Q: The target is a cupin domain-containing protein from Haloarculaceae: MPSLRLTRPLDATELKVNVRRLRPGDEIPLHVHGTQEEAFVPLDGPGRMRVADEEISVPAGAVFTVPPSTPRGAVNRGDEPRDWLMVGAPPTGGPEQWGVDYEILE

The starting minibinder is: MNKKEILKKLKKELKELYEFLFKPPKENPDKYVRREVILTIGDETYTFLFWVPKDADPEEYAEKLQKILKKIRELIKKLL

The predicted pose of the binder on its target:
Amino acid sequence: MPSLRLTRPLDATELKVNVRRLRPGDEIPLHVHGTQEEAFVPLDGPGRMRVADEEISVPAGAVFTVPPSTPRGAVNRGDEPRDWLMVGAPPTGGPEQWGVDYEILE
Amino acid sequence: MNKKEILKKLKKELKELYEFLFKPPKENPDKYVRREVILTIGDETYTFLFWVPKDADPEEYAEKLQKILKKIRELIKKLL
Repeated sequence: MPSLRLTRPLDATELKVNVRRLRPGDEIPLHVHGTQEEAFVPLDGPGRMRVADEEISVPAGAVFTVPPSTPRGAVNRGDEPRDWLMVGAPPTGGPEQWGVDYEILE
Repeated sequence: MNKKEILKKLKKELKELYEFLFKPPKENPDKYVRREVILTIGDETYTFLFWVPKDADPEEYAEKLQKILKKIRELIKKLL
């Protein structure tokens, strides 16, 4: 699953910024952040998210914000790639913080 | 526009998005409240939680957010 990591090129200190491409059938597993709130923005078409025990559709250009401790993930059930802007604050949840702020649930 | 210029503009727009979504500016945090902001995208209406100035018109604030998101999308597409 391709990813464009923008935090360092942007010299961002308050945000973690990624653009991720979900190809048909790709998914971001259901997971939680203990401290990080995240915003999800589909860039080129509607995107599907898993939020808690629901699956929702977010229109292109809309933003969906998930508070800490709420399970979140994404899935592409269509036949076109979907690019997502994903922004987190505070900028936690990298590999070095696995098990501290980030936990995969499925 | 070259990659460095795109990133500079994107950083500016993401700073505005950060203040809308996550935290009010440090200088005047008491002027902000986290409110439900209504966005209309195509034929659908969505409600999202954002930090807005206490004296802001919610509809004007939603329009500002849509404008920022459009700019961010356009800039990111140039990086992809």

A: All structures and binding effects here are computed, not measured.

Q: What happens to the binder with arginine in place of Phe22 and asparagine in place of Leu80?

A: The pair is expected to reduce affinity sharply. Phe22, in the first helix, rests against target Leu15, Glu37 and Ala89, while terminal Leu80 meets target Val19 and Asp83. Polar replacements may spoil that packing, but the variant has no reliable placement to show new contacts.

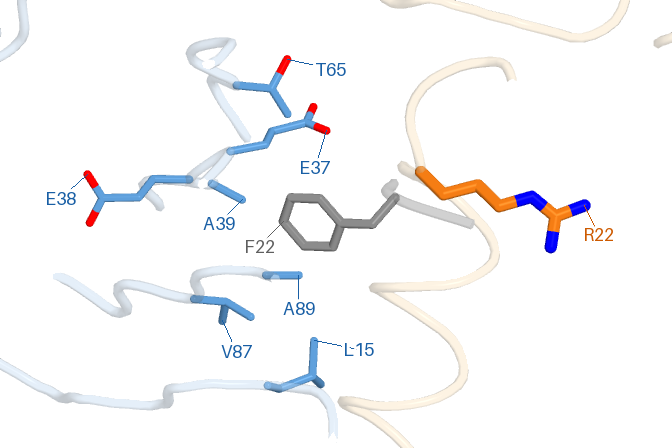
Arginine (orange) in place of Phe22 (gray), with target Leu15, Glu37 and Ala89 (blue). Dashes in these pictures mark polar contacts in a single prediction; the text goes by what most predictions agree on, which may be fewer bonds.

Q: And leucine in place of Tyr18, with glutamine in place of Glu63?

A: The predicted effect is strongly negative, leaving the binding geometry uncertain. Tyr18 hydrogen-bonds to target Glu14 and touches target Leu15 and Ala89. Glu63 has no lasting contact, so losing tyrosine's ring and hydroxyl is the likelier cause.

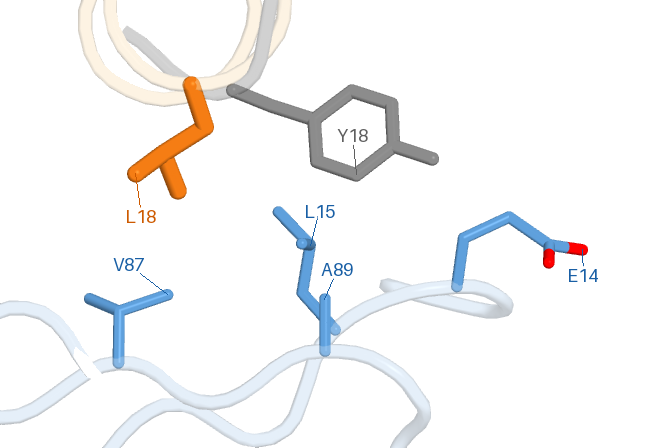
Leucine in place of Tyr18, near target Glu14 and Leu15.

Q: What about methionine in place of binder Leu10 and tyrosine in place of Phe22?

A: This is expected to be a much weaker binder, with no dependable pose. Binder Leu10 meets the target's own Leu10. Either a more flexible chain there or an added hydroxyl at 22 could disturb the fit.

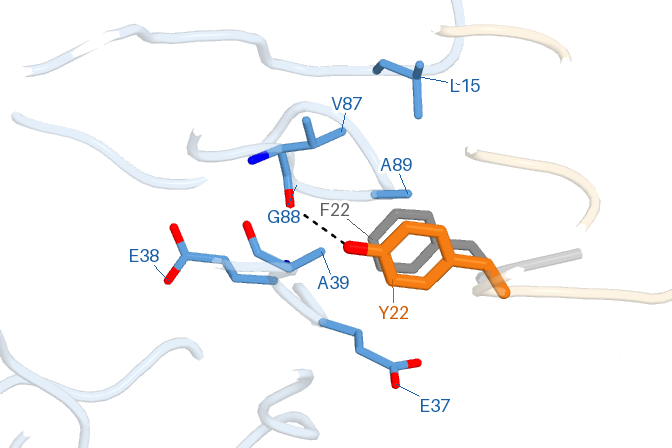
Tyrosine in place of Phe22, near target Leu15 and Glu37.

Q: Phenylalanine in place of Leu14, and glutamine in place of Arg73?

A: Together they are computed to be very unfavorable. Leu14 touches target Val17, and Arg73, in the second helix, lies against target Leu43. Without a trustworthy new structure, this step cannot separate the changes.

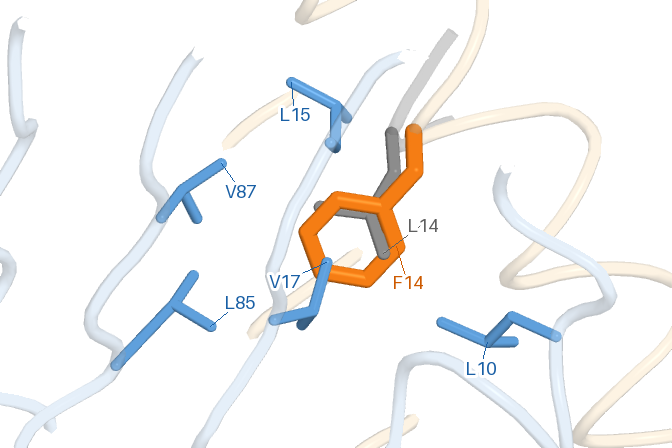
Phenylalanine in place of Leu14, near target Leu15 and Val17.

Q: How does tryptophan in place of Tyr18 fare, with glutamine in place of Lys77?

A: It is predicted to be highly damaging, and no clear pose emerges. Lys77 makes no consistent contact, which points to tryptophan's bulk or the missing hydroxyl for target Glu14.

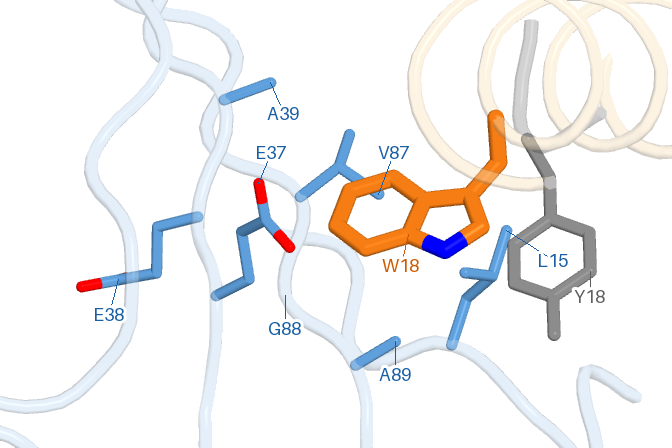
Tryptophan in place of Tyr18, near target Leu15 and Ala89.

Q: Suppose leucine goes in place of Tyr18 and asparagine in place of Phe22?

A: That is expected to reduce affinity greatly. New contacts are uncertain, but removing both rings probably strips much of the packing over target Leu15 and Ala89.

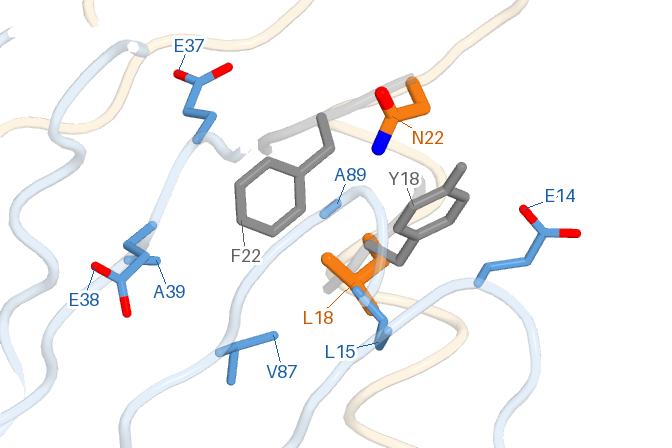
Leucine in place of Tyr18 and asparagine in place of Phe22, overlaid on the baseline near target Leu15.

Q: And leucine in place of Phe22, with glutamine in place of Leu79?

A: A far weaker binder is expected, with no settled placement. Leu79 only grazes target Leu4 and Leu6, suggesting that position 22 needs a ring's shape as well as hydrophobicity.

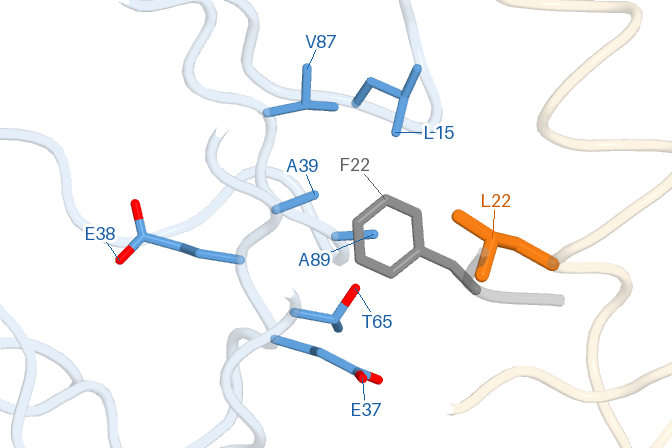
Leucine in place of Phe22, overlaid on the baseline near target Leu15 and Glu37.

Q: What of arginine in place of Leu14 and valine in place of Leu79?

A: This step is expected to enhance affinity and becomes the baseline. Arg14 trades target Val17 for a salt bridge with target Glu14, hydrogen bonds to the backbone of target Leu10 and Asp11, and packing against target Leu10 and Ala12. That may outweigh binder Lys11 losing those backbone bonds. Val79 just brushes target Leu4, while binder Arg34 gains a hydrogen bond to target Thr65's backbone.

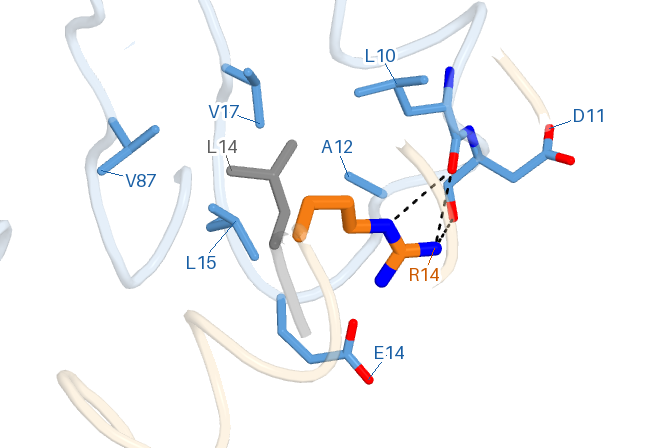
Arginine in place of Leu14, near target Leu10, Asp11 and Glu14.

Q: Now phenylalanine in place of both Arg14 and Leu49?

A: The predicted effect is strongly negative. Phe14 exchanges arginine's polar bonds for packing against target Leu10, Leu15, Val17 and Leu85. Leu49, in the second strand, pairs backbones with target Val63 and Thr65; Phe49 keeps only the Thr65 pairing. Either loss could matter.

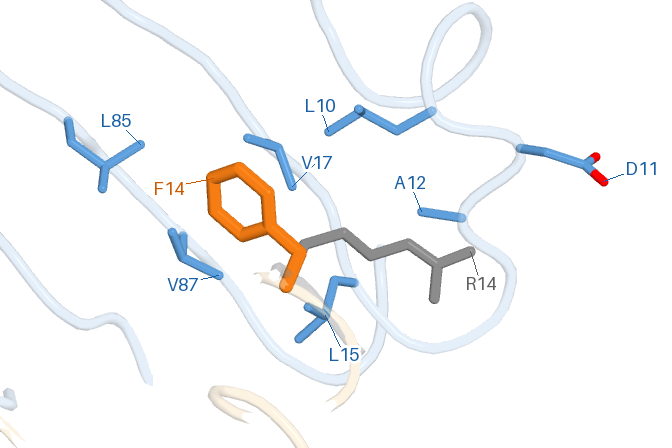
Phenylalanine in place of Arg14, near target Leu15, Val17 and Leu85.

Q: Asparagine in place of both Tyr18 and Leu80?

A: This is computed to be highly unfavorable, with no credible pose. Small amides probably cannot replace Tyr18 against target Leu15 and Ala89, or Leu80 against target Val19.

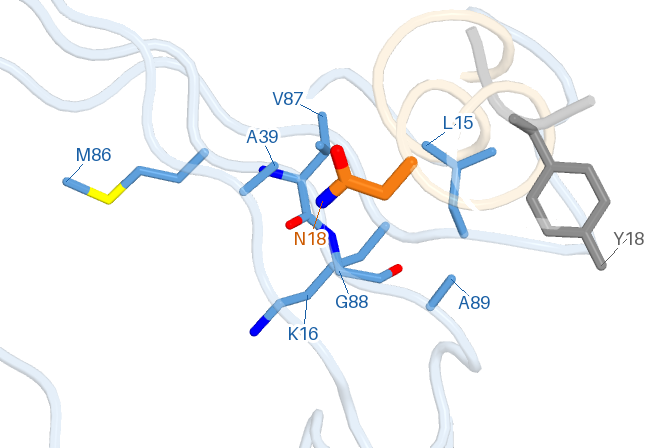
Asparagine in place of Tyr18, overlaid on the baseline near target Leu15 and Ala89.

Q: What about glutamate in place of Lys11 and phenylalanine in place of Leu49?

A: They are predicted to be severely damaging, leaving the pose unresolved. Lys11 forms a salt bridge with target Asp11, which glutamate would likely repel, and Phe49 may again disturb strand pairing.

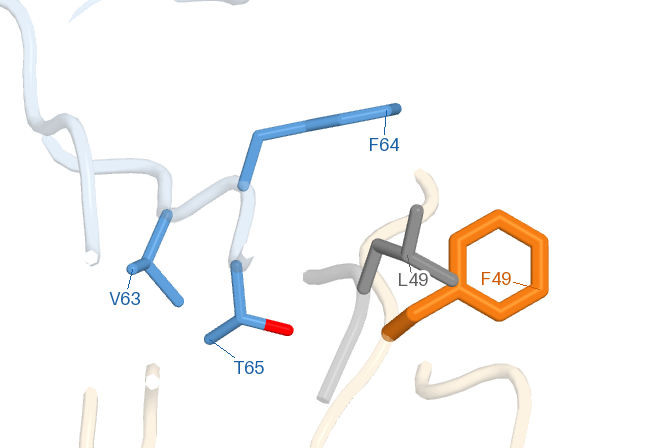
Phenylalanine in place of Leu49, overlaid on the baseline near target Val63, Phe64 and Thr65.

Q: And phenylalanine in place of both Lys11 and Leu69?

A: That is expected to reduce affinity steeply. The charge facing target Asp11 disappears, and a ring may crowd target Val41 and Val63, where Leu69 sits. The new arrangement is too uncertain to tell.

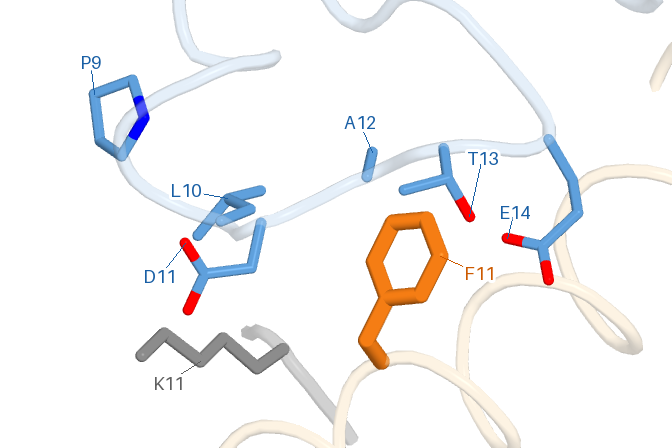
Phenylalanine in place of Lys11, overlaid on the baseline near target Leu10 and Asp11.

Q: Alanine in place of Leu7, with aspartate in place of Phe50?

A: A much weaker binder is expected, without a convincing pose. Alanine may not reach target Leu10 as Leu7 does. Phe50 scarcely meets target Thr65, so a charge there might instead unsettle the binder's fold.

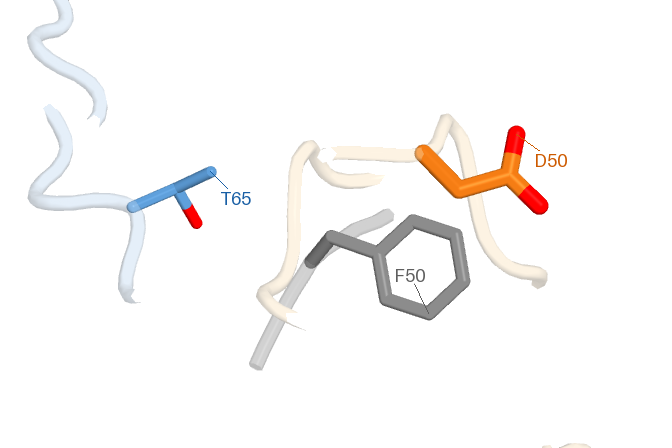
Aspartate in place of Phe50, overlaid on the baseline near target Thr65.

Q: How about phenylalanine in place of Tyr18 and leucine in place of Arg34?

A: The predicted effect is very negative, and the placement is unreliable. Leucine cannot make Arg34's side-chain hydrogen bond to target Thr65, though losing Tyr18's hydroxyl may also contribute.

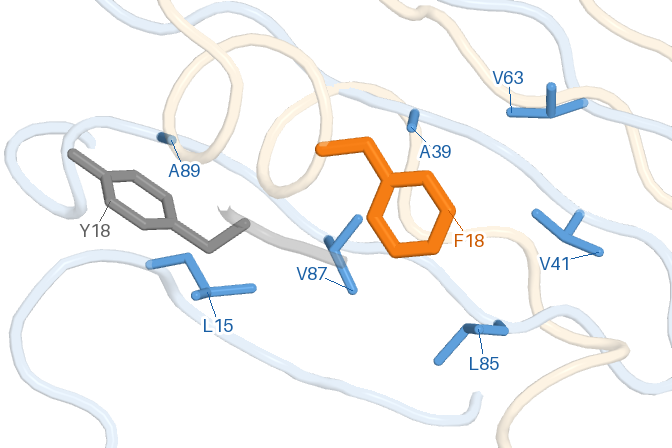
Phenylalanine in place of Tyr18, overlaid on the baseline near target Leu15 and Ala89.

Q: Phenylalanine in place of Arg14, with leucine in place of Phe48?

A: This is predicted to be advantageous, and both changes enter the baseline. Phe14 gives up the polar bonds to cover hydrophobic target Leu10, Leu15, Val17 and Leu85. Leu48 only skims target Val63, where Phe48 packs. Since Phe14 also appears in two unfavorable steps, its partners there, Gln73 and Phe49, become the likelier culprits, although Leu48 may itself help.

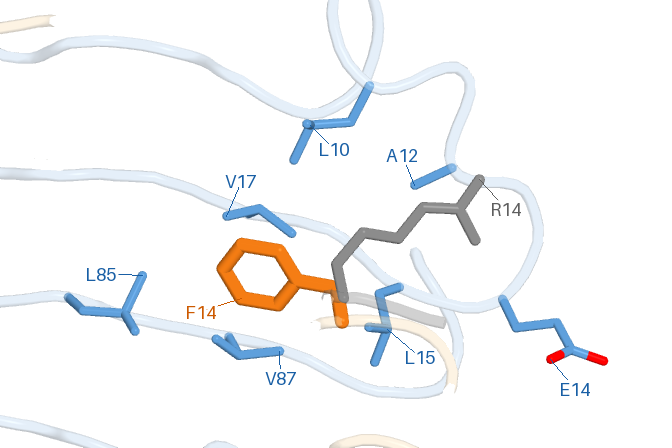
Phenylalanine in place of Arg14, near target Leu10, Val17 and Leu85.

Q: And phenylalanine in place of Leu21, with asparagine in place of Phe22?

A: The pair is computed to be very unfavorable, with no well-defined pose. Leu21 meets target Val63, and Phe22 now spans target Leu15, Glu37, Val87 and Ala89. A neighboring ring apparently cannot compensate for losing Phe22.

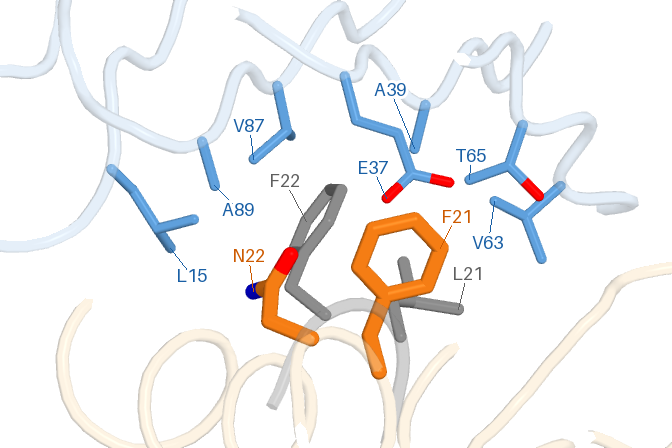
Phenylalanine in place of Leu21 and asparagine in place of Phe22, overlaid on the baseline near target Val63 and Val87.

Q: What of isoleucine in place of Glu16 and leucine in place of Val79?

A: The predicted effect is positive, so both are kept. Position 16 has no stable target contact either way. Leu79 brushes target Leu6 as well as Leu4, and binder Ile41 regains target Pro59. These small differences do not clearly explain the gain.

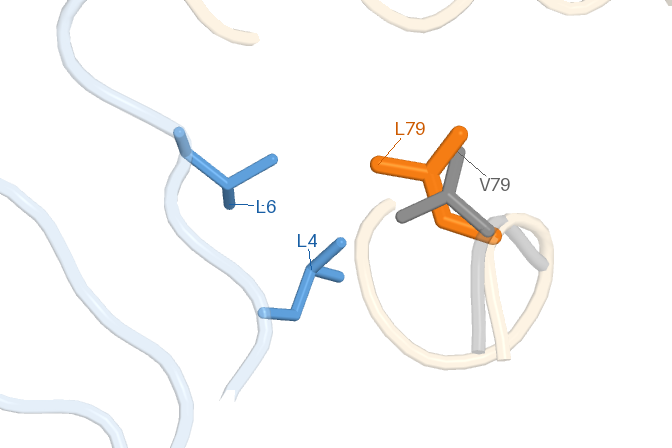
Leucine in place of Val79, near target Leu4 and Leu6.

Q: Tryptophan in place of binder Leu10, and isoleucine in place of Leu79?

A: This is expected to reduce affinity substantially, leaving new contacts unclear. Leu79 touches the target only lightly, so tryptophan crowding target Leu10 is the more plausible cause.

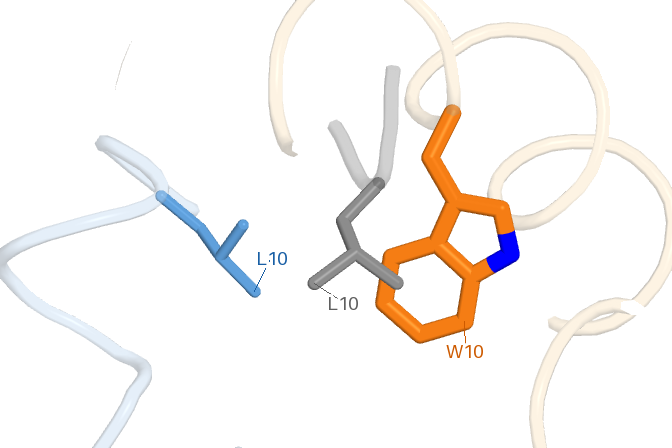
Tryptophan in place of binder Leu10, overlaid on the baseline near target Leu10.

Q: Which design is best overall?

A: The one carrying Phe14, Ile16 and Leu48, expected to be a far stronger binder than the start: MNKKEILKKLKKEFKILYEFLFKPPKENPDKYVRREVILTIGDETYTLLFWVPKDADPEEYAEKLQKILKKIRELIKKLL

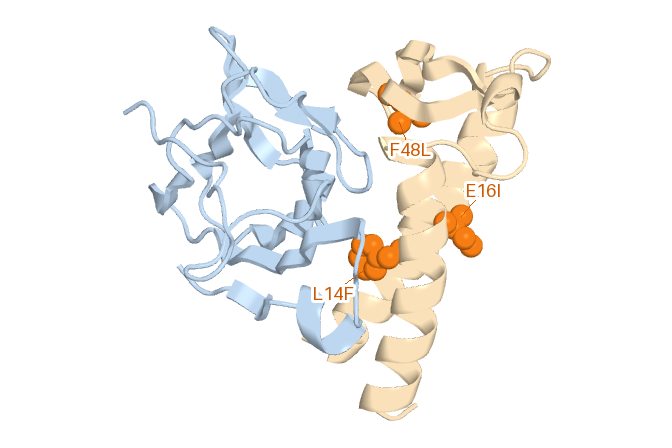
The final complex, with the target pale blue, the binder pale orange and side chains differing from the start as orange spheres.

Q: What does this target want from a binder?

A: The predictions favor hydrophobic packing supported by complementary charges. On the binder's first helix, aromatic Phe14, Tyr18 and Phe22 surround target Leu15, flanked by leucines at 7, 10 and 21. Arginine offers a polar alternative at 14. Binder Ile41 and Tyr46 cover target Pro59 and Ala62, Leu69 meets target Val63, and Ile76 meets target Val19 and Leu85. Binder Lys11, Arg34 and Lys77 pair with target Asp11, Glu37 and Asp44 respectively, while Arg73 hydrogen-bonds to target Leu43's backbone.

The predictions disfavor replacing binder Tyr18 or Phe22, even with similar rings, removing the positive charges at 11, 34 or 73, and adding bulk at 10 or 49. Because every step pairs two changes, these single-position preferences remain inferences.